# Designing an antibody against ribosomal protein bS16

The target is small ribosomal subunit protein bS16: MAVRIRLTRTGAKKQPYYRVVVADSRSPRDGRFIEILGHYNPRVDPPEIVVDTEKAAEWIKRGAQPSETVRALLVKAGLEMCKTSGKGAQPAEANAAAAEAAEN

The starting antibody Fv, with its heavy (HC) and light (LC) chains each numbered sequentially: VH: EVQLVESGGGLIQPGGSLRLSCSASEFILGYNIITWVRQAPGKGLEWVSIIIPDGSTNYADSVKGRFSISRDDSRNTLYLQMNSLRAEDTAVYYCARLPVGYIASAGEDQRDIWGQGTMVTVSS VL: QSALTQPPSASGSPGQSVTISCTGTRSDVRSYKKMSWYQQHPGKAPKLIISENSKRPSGVPARFSGSKSGNRASLTVSGLQTEDEADYYCSSFSISRLKYVFGTGTKVTVL

Predicted starting complex, target first:
Amino acid sequence: MAVRIRLTRTGAKKQPYYRVVVADSRSPRDGRFIEILGHYNPRVDPPEIVVDTEKAAEWIKRGAQPSETVRALLVKAGLEMCKTSGKGAQPAEANAAAAEAAEN
Amino acid sequence: EVQLVESGGGLIQPGGSLRLSCSASEFILGYNIITWVRQAPGKGLEWVSIIIPDGSTNYADSVKGRFSISRDDSRNTLYLQMNSLRAEDTAVYYCARLPVGYIASAGEDQRDIWGQGTMVTVSS
Amino acid sequence: QSALTQPPSASGSPGQSVTISCTGTRSDVRSYKKMSWYQQHPGKAPKLIISENSKRPSGVPARFSGSKSGNRASLTVSGLQTEDEADYYCSSFSISRLKYVFGTGTKVTVL
Repeated sequence: MAVRIRLTRTGAKKQPYYRVVVADSRSPRDGRFIEILGHYNPRVDPPEIVVDTEKAAEWIKRGAQPSETVRALLVKAGLEMCKTSGKGAQPAEANAAAAEAAEN
Repeated sequence: EVQLVESGGGLIQPGGSLRLSCSASEFILGYNIITWVRQAPGKGLEWVSIIIPDGSTNYADSVKGRFSISRDDSRNTLYLQMNSLRAEDTAVYYCARLPVGYIASAGEDQRDIWGQGTMVTVSS
Repeated sequence: QSALTQPPSASGSPGQSVTISCTGTRSDVRSYKKMSWYQQHPGKAPKLIISENSKRPSGVPARFSGSKSGNRASLTVSGLQTEDEADYYCSSFSISRLKYVFGTGTKVTVL
């Protein structure tokens, strides 16, 4: 299973803006993605972080690997990560909440 | 003060075109998610269109293919180009910056900003 | 469904409580998790009174409260006052679909 959660830059040059996406790791970085989980706008102060942590936790429970940057954003957004060295952190409590809001 | 001001509404015949403008004061439109919302007389609120900072857009099914949202960053102004107008497009049109939910940043939440609205009447 | 269902009207006497429901489908649960509520007086633009299901923006009186469980959100106006007579709309944003949805609207009358 090669699904990742990563930032995709969508802003113009010197105008950074990012989407938080779920994508197949074999897809090009700017290729098709499976789902948008949020966006990150570093151009405002404080930076704007908009992310559905419950959906992110569902994907991570199903084996999706968040990038180091996405992991940091999810932690800032309140997603508690389990201590799992060398592999993306696993959400501890949000997994239960995410399972209740599972995809319909 | 922080505000949005719509203009360009008026009376137009069915099949006609009209362009609405929305000017922002004291904040940068291009840094924000901005939306058009309309309200037919005596009716509820209906979402119309959205633009986000990277220029991506979306539209309600009822207007898709007929309406086009755009932003001129040098003038800090948002536009809604409305083509092939129909009687059911008759409404007050608002531009707005609305909460998206899921805000995780530690800073102050920005409040909703609505313009005063501009009336579009489509009648023969 | 693309619209959230609200009762068309609700009423109460001054000092009473009024609760307005906002109901989505079960499929709406994953797309529209964070509910907002807007108040609109005649001839005016809407005004946000609740965000993220229960968060009250600065300047909104404490008598307004919101909650959400599953596909049902609620706005409660306690200690009803004459200025609370207005239309009320629930609304939500879908990150994945990049769109808003509004409820059908509820006219609150103060008797």

Every structure and binding effect described here is computed rather than measured.

1. HC Asn32, in CDR-H1, has no stable contact with the target. Would HC N32K be a gain or a loss for binding? A predicted gain, and this variant becomes the parent. The lysine forms a salt bridge with target Glu48, so its length and positive charge probably recruit an acid that asparagine leaves unused.

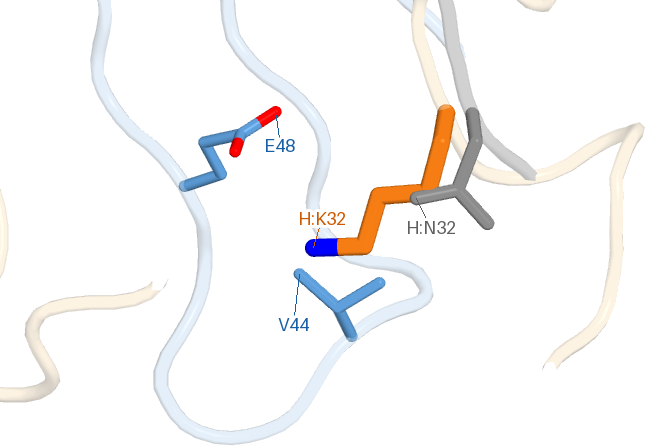
HC N32K beside target Val44 and Glu48, with the old side chain gray, the new one orange and target residues blue. Only one of the repeated predictions is pictured each time, with dashes for its possible hydrogen bonds; the description keeps to bonds found in a majority of the models.

2. HC Ser56 hydrogen-bonds to target Arg19, while LC Ile95 lies against target Ile36 to Gly38 and Val50 to Asp52. Does HC S56G with LC I95M make binding tighter, looser or the same? Looser, by prediction. Glycine loses the hydrogen bond, and methionine reaches target His39 but leaves Ile36, Val51 and Asp52. Either substitution could be responsible.

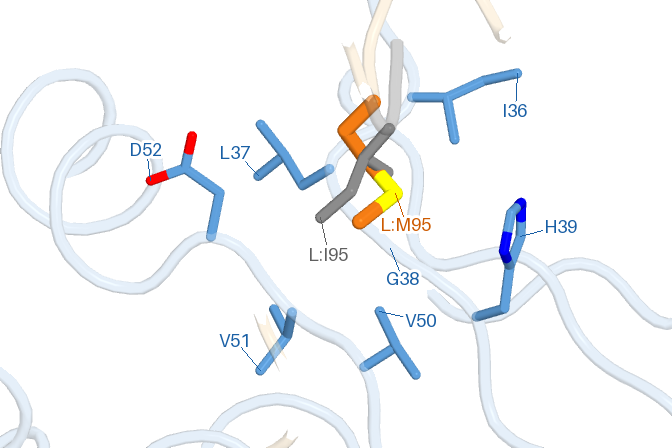
LC I95M with target Ile36 to His39 and Val50 to Asp52.

3. HC Lys32 pairs with target Glu48. HC Ala104, in CDR-H3, shares a backbone hydrogen bond with target Ile49 and also touches Ala77. Would you expect HC K32G/A104M to help engagement? No, it is predicted to hinder it. The salt bridge and backbone bond both disappear, and methionine only grazes Ile49. Its long side chain may fit poorly, though the two substitutions cannot be separated.

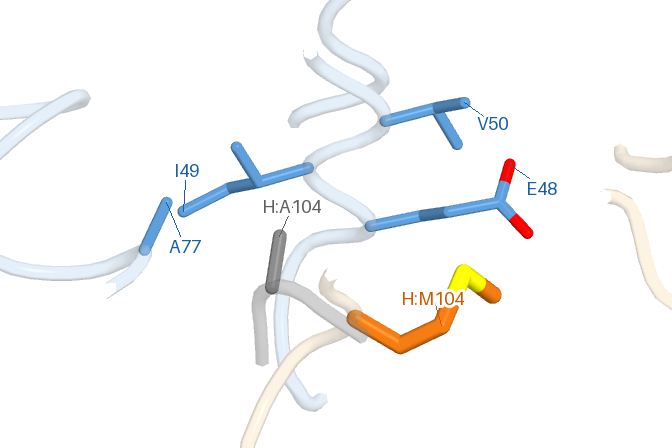
HC A104M with target Glu48, Ile49, Val50 and Ala77.

4. HC Ile52, in CDR-H2, brushes target Tyr17 and His39, and HC Ala104 rests against target Ile49 and Ala77. Is HC I52F/A104V a gain or a loss? A large predicted gain, and both substitutions enter the parent. Valine keeps the backbone bond and adds target Val51 and Lys76, while phenylalanine only skims Tyr17. LC Leu98 also gains target Ile36 as LC Ile95 leaves target Val50 to Asp52. A compact, branched side chain plausibly fills the space between the target's strand and helix, but the credit belongs to the pair.

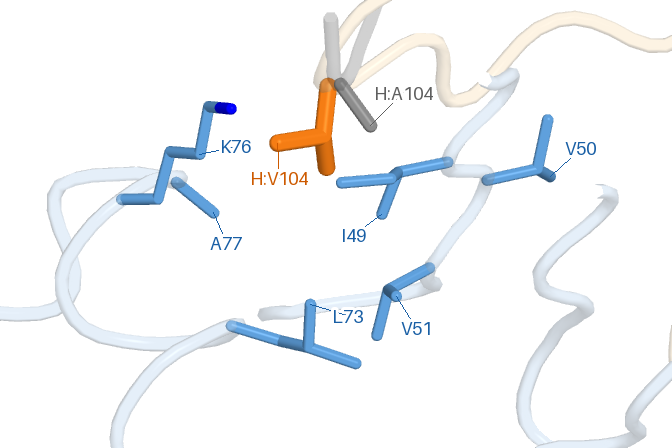
HC A104V among target Ile49, Val51, Leu73, Lys76 and Ala77.

5. LC Lys33, in CDR-L1, forms salt bridges with target Asp52 and Glu54. What is the verdict on LC K33R: tighter, looser or the same? About the same in the model, so the parent stays. Arginine keeps both bridges and adds target Glu58. Lysine may already supply the charge this patch needs, and an extra ion pair competing with water often adds little.

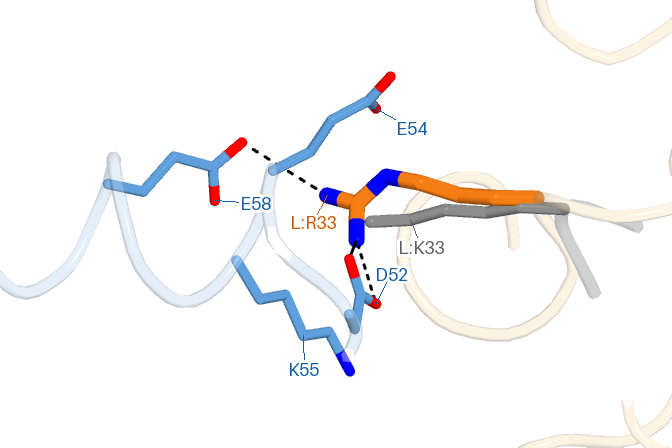
LC K33R with target Asp52, Glu54, Lys55 and Glu58.

6. HC Asp54, in CDR-H2, hydrogen-bonds to target Thr10, touches Tyr17 and forms a salt bridge with Arg19. Should HC D54N help the antibody engage? No, binding is predicted to weaken. Asparagine preserves the Thr10 and Tyr17 contacts but loses the bridge. Because the two side chains are nearly the same shape, the negative charge is probably what matters.

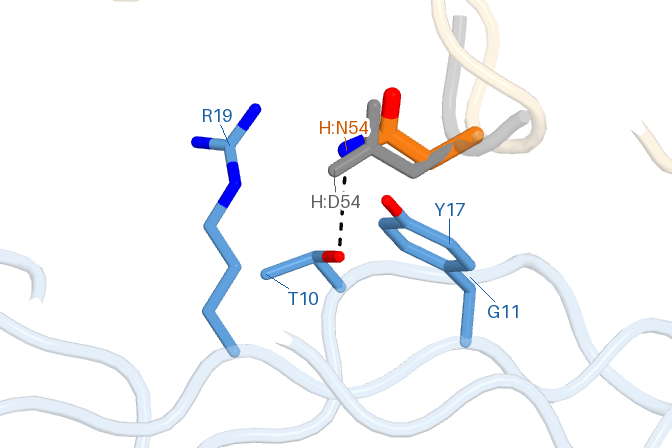
HC D54N with target Thr10, Gly11, Tyr17 and Arg19.

7. HC Tyr102, in CDR-H3, pairs its backbone with target Val51 and leans on Asp52. LC Arg30 contacts target Lys55 and forms a salt bridge with Glu58. Would HC Y102K with LC R30G be a gain or a loss? A computed loss. Lysine makes only glancing contacts and loses the backbone bond, while glycine has no lasting hold on the target. Two anchors go at once, and both may contribute.

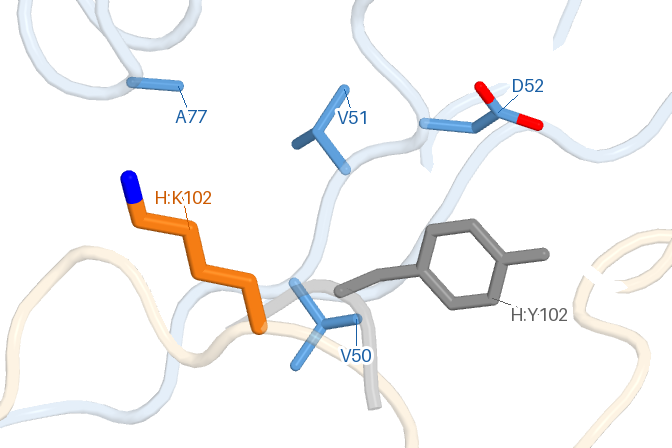
HC Y102K with target Val50, Val51, Asp52 and Ala77.

8. HC Val104 nestles among target Ile49, Val51, Lys76 and Ala77. Is binding tighter, looser or the same with HC V104G? Much looser, the model predicts. The backbone bond to Ile49 survives, but the side-chain packing vanishes, and HC Tyr102 loses its backbone bond to target Val51. This single substitution suggests that valine both fills space and steadies the loop, which glycine would leave more flexible.

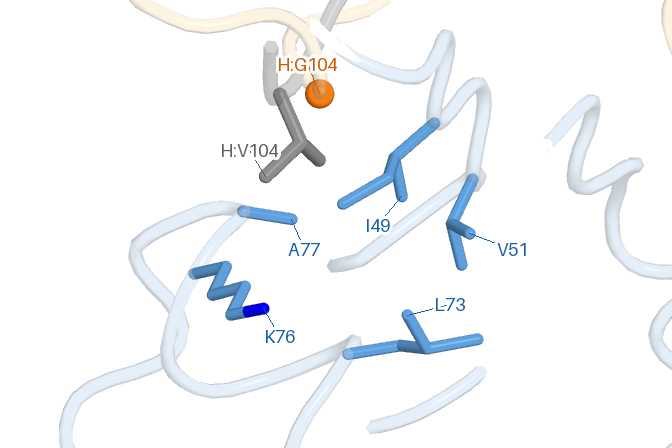
HC V104G with target Ile49, Val51, Leu73, Lys76 and Ala77.

9. HC Tyr102 lies along target Val51 and Asp52, with a backbone bond to the former. Would you expect HC Y102N to help? No, it should hinder engagement, by prediction. Asparagine only skims the strand and loses the bond, and the bridge from HC Asp54 to target Arg19 also goes. As with lysine here, the missing aromatic ring may leave the backbone poorly positioned.

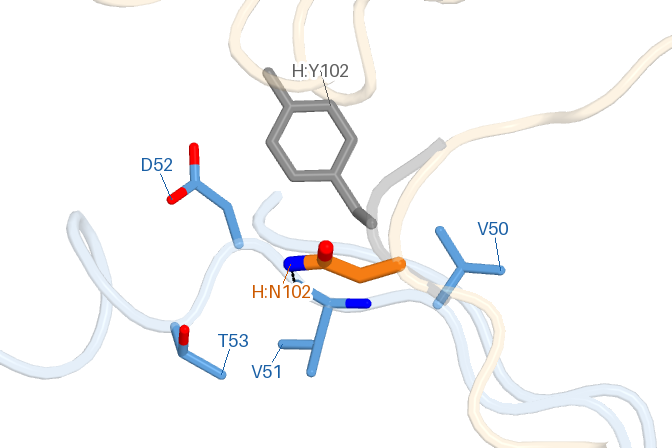
HC Y102N with target Val50 to Thr53.

10. HC Val104 contacts the target's strand at Ile49 and Val51 and its helix at Lys76 and Ala77. LC Phe93, in CDR-L3, has no regular target partner. Is HC V104G with LC F93Y a gain or a loss? A large predicted loss. The model cannot place this antibody reliably, so there are no contacts to interpret. Step 8 suggests that V104G is enough to account for it, leaving the effect of F93Y unknown.

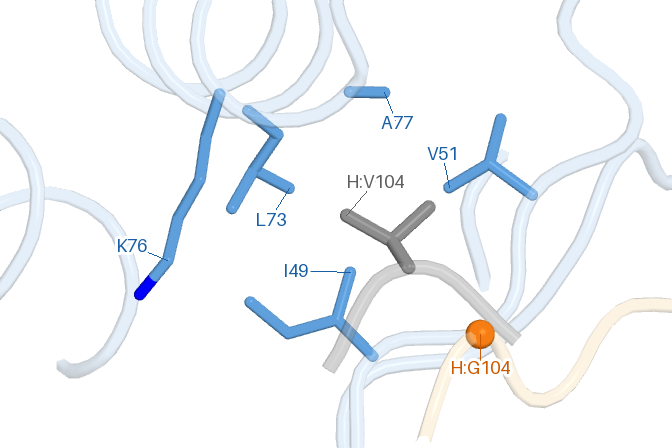
HC V104G laid onto the parent's pose, with target Ile49, Val51, Leu73, Lys76 and Ala77.

11. LC Ser96, in CDR-L3, makes faint contact with target Glu35, Ile36 and Lys55. Your verdict on LC S96Y: tighter, looser or the same? Looser, as computed. Tyrosine settles against Glu35, so the contacts do not explain the decline. A bulky ring may simply suit this loop less well than a small polar group.

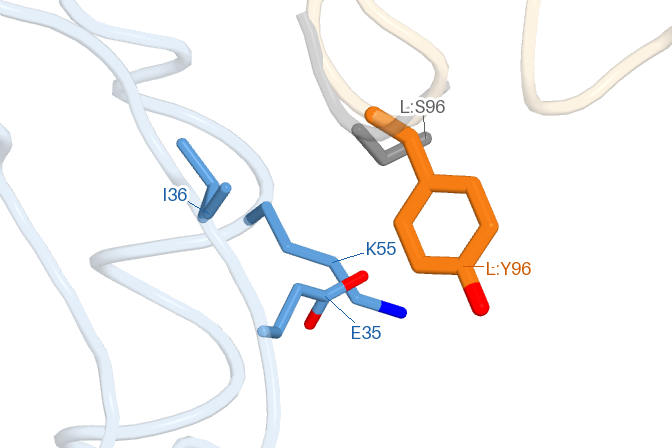
LC S96Y with target Glu35, Ile36 and Lys55.

12. LC Leu98, also in CDR-L3, rests on target Ile36. Is LC L98W likely to help engagement? No, predicted binding weakens. Tryptophan keeps Ile36 and reaches target Arg19 as well. The added contact does not account for a loss, although the rigid ring could be awkward to accommodate where leucine fits.

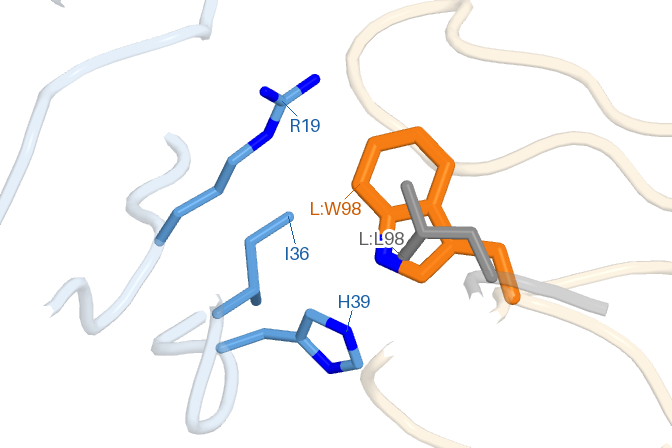
LC L98W with target Arg19, Ile36 and His39.

13. HC Ser105, in CDR-H3, touches target Ile49 and shares a backbone hydrogen bond with it. Would HC S105T be a gain or a loss? Neither, in the prediction, and serine stays. Threonine retains that bond, adds one to the backbone of target Pro47 and shifts its packing from Ile49 to Lys76. The trade appears roughly even.

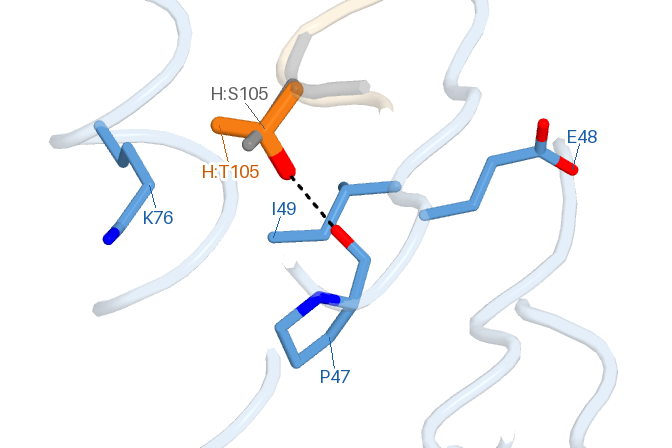
HC S105T with target Pro47, Glu48, Ile49 and Lys76.

14. HC Tyr31, in CDR-H1, bonds through its backbone to target Asn41 and lies against Arg43 and Val44. Does HC Y31N give tighter, looser or the same binding? Much the same, by prediction, so the parent keeps tyrosine. Asparagine holds those contacts, and new hydrogen bonds form to Arg43. They may offset whatever the ring provides.

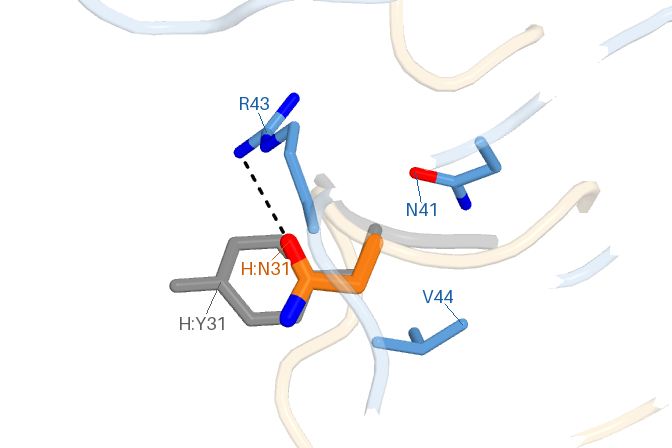
HC Y31N with target Asn41, Arg43 and Val44.

15. LC Leu98 meets the target at Ile36. Would you expect LC L98I, a switch to its isomer, to help? No, it is predicted to hinder engagement severely. Isoleucine still touches Ile36, and the contacts offer no clear explanation. Together with the tryptophan result, this suggests that leucine's particular shape matters beyond its hydrophobicity.

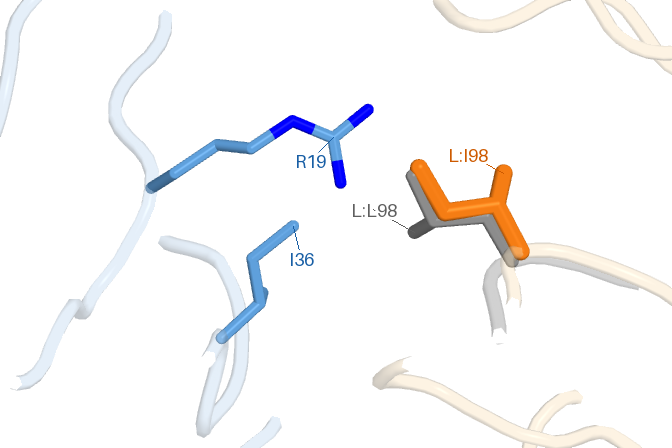
LC L98I with target Arg19 and Ile36.

16. HC Ala106, in CDR-H3, grazes target Pro46 and Pro47, while LC Arg30 engages target Lys55 and Glu58. Is HC A106W with LC R30L a gain or a loss? A large computed loss. Tryptophan lies against target Pro47 and Lys76, but leucine gives up arginine's contacts, and HC Tyr102 loses its backbone bond to target Val51. The lost charge, a displaced CDR-H3 or both could be the cause.

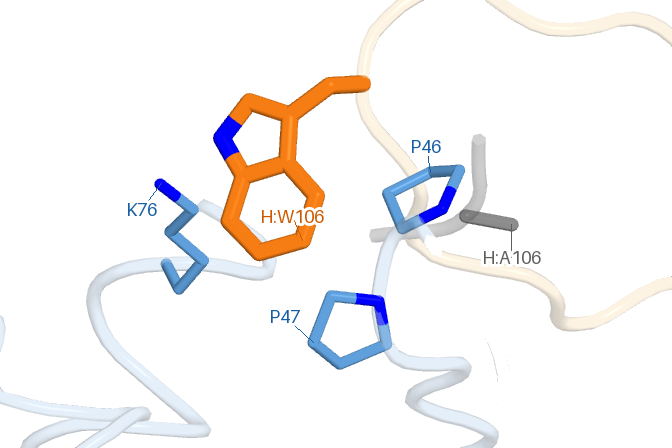
HC A106W with target Pro46, Pro47 and Lys76, the parent laid onto the variant's pose.

17. HC Pro53, in CDR-H2, sits against target Tyr17. What is your verdict on HC P53A: tighter, looser or the same? Far looser in the prediction, with no dependable bound arrangement to inspect. Proline restricts the backbone, so it may shape the loop that presents HC Asp54 and Ser56 as well as meeting the aromatic ring.

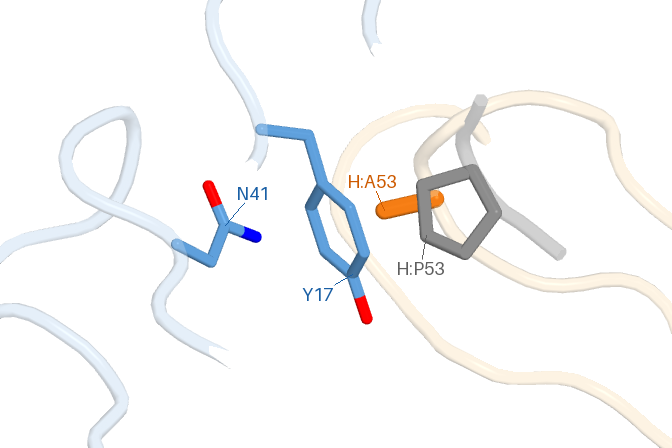
HC P53A with target Tyr17 and Asn41.

The best design comes from step 4 and carries HC N32K/I52F/A104V. It is predicted to bind far better than the starting antibody, with a confidently modelled interface.

Its sequence: VH: EVQLVESGGGLIQPGGSLRLSCSASEFILGYKIITWVRQAPGKGLEWVSIIFPDGSTNYADSVKGRFSISRDDSRNTLYLQMNSLRAEDTAVYYCARLPVGYIVSAGEDQRDIWGQGTMVTVSS VL: QSALTQPPSASGSPGQSVTISCTGTRSDVRSYKKMSWYQQHPGKAPKLIISENSKRPSGVPARFSGSKSGNRASLTVSGLQTEDEADYYCSSFSISRLKYVFGTGTKVTVL

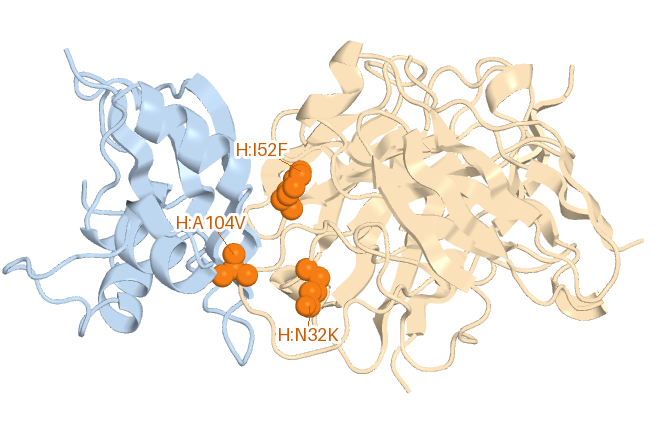
The final complex, with the target pale blue, the antibody pale orange and side chains that differ from the start as orange spheres.

The predictions favor a CDR-H3 that pairs backbone to backbone with the target strand from Ile49 to Val51. They prefer an aromatic tyrosine at HC 102 and a compact, branched valine at HC 104, while HC 105 accepts serine or threonine. In CDR-H2, they favor proline at HC 53 against target Tyr17 and a negative charge at HC 54 facing target Arg19, to which HC Ser56 also bonds.

The target's acidic Asp52, Glu54 and Glu58 are met by positive residues: lysine or arginine at LC 33, and arginine at LC 30, although the latter is only replaced alongside other substitutions. Lysine is also favored over asparagine at HC 32, even though its bridge to target Glu48 is not a steady feature of the final model. Against target Ile36, LC 98 does best as leucine.

The predictions argue against glycine at HC 104, replacing HC Pro53 with alanine, neutralizing HC Asp54 and putting large rings at LC 96 or 98. Extra contacts alone are a poor guide, since several variants add them with no predicted benefit.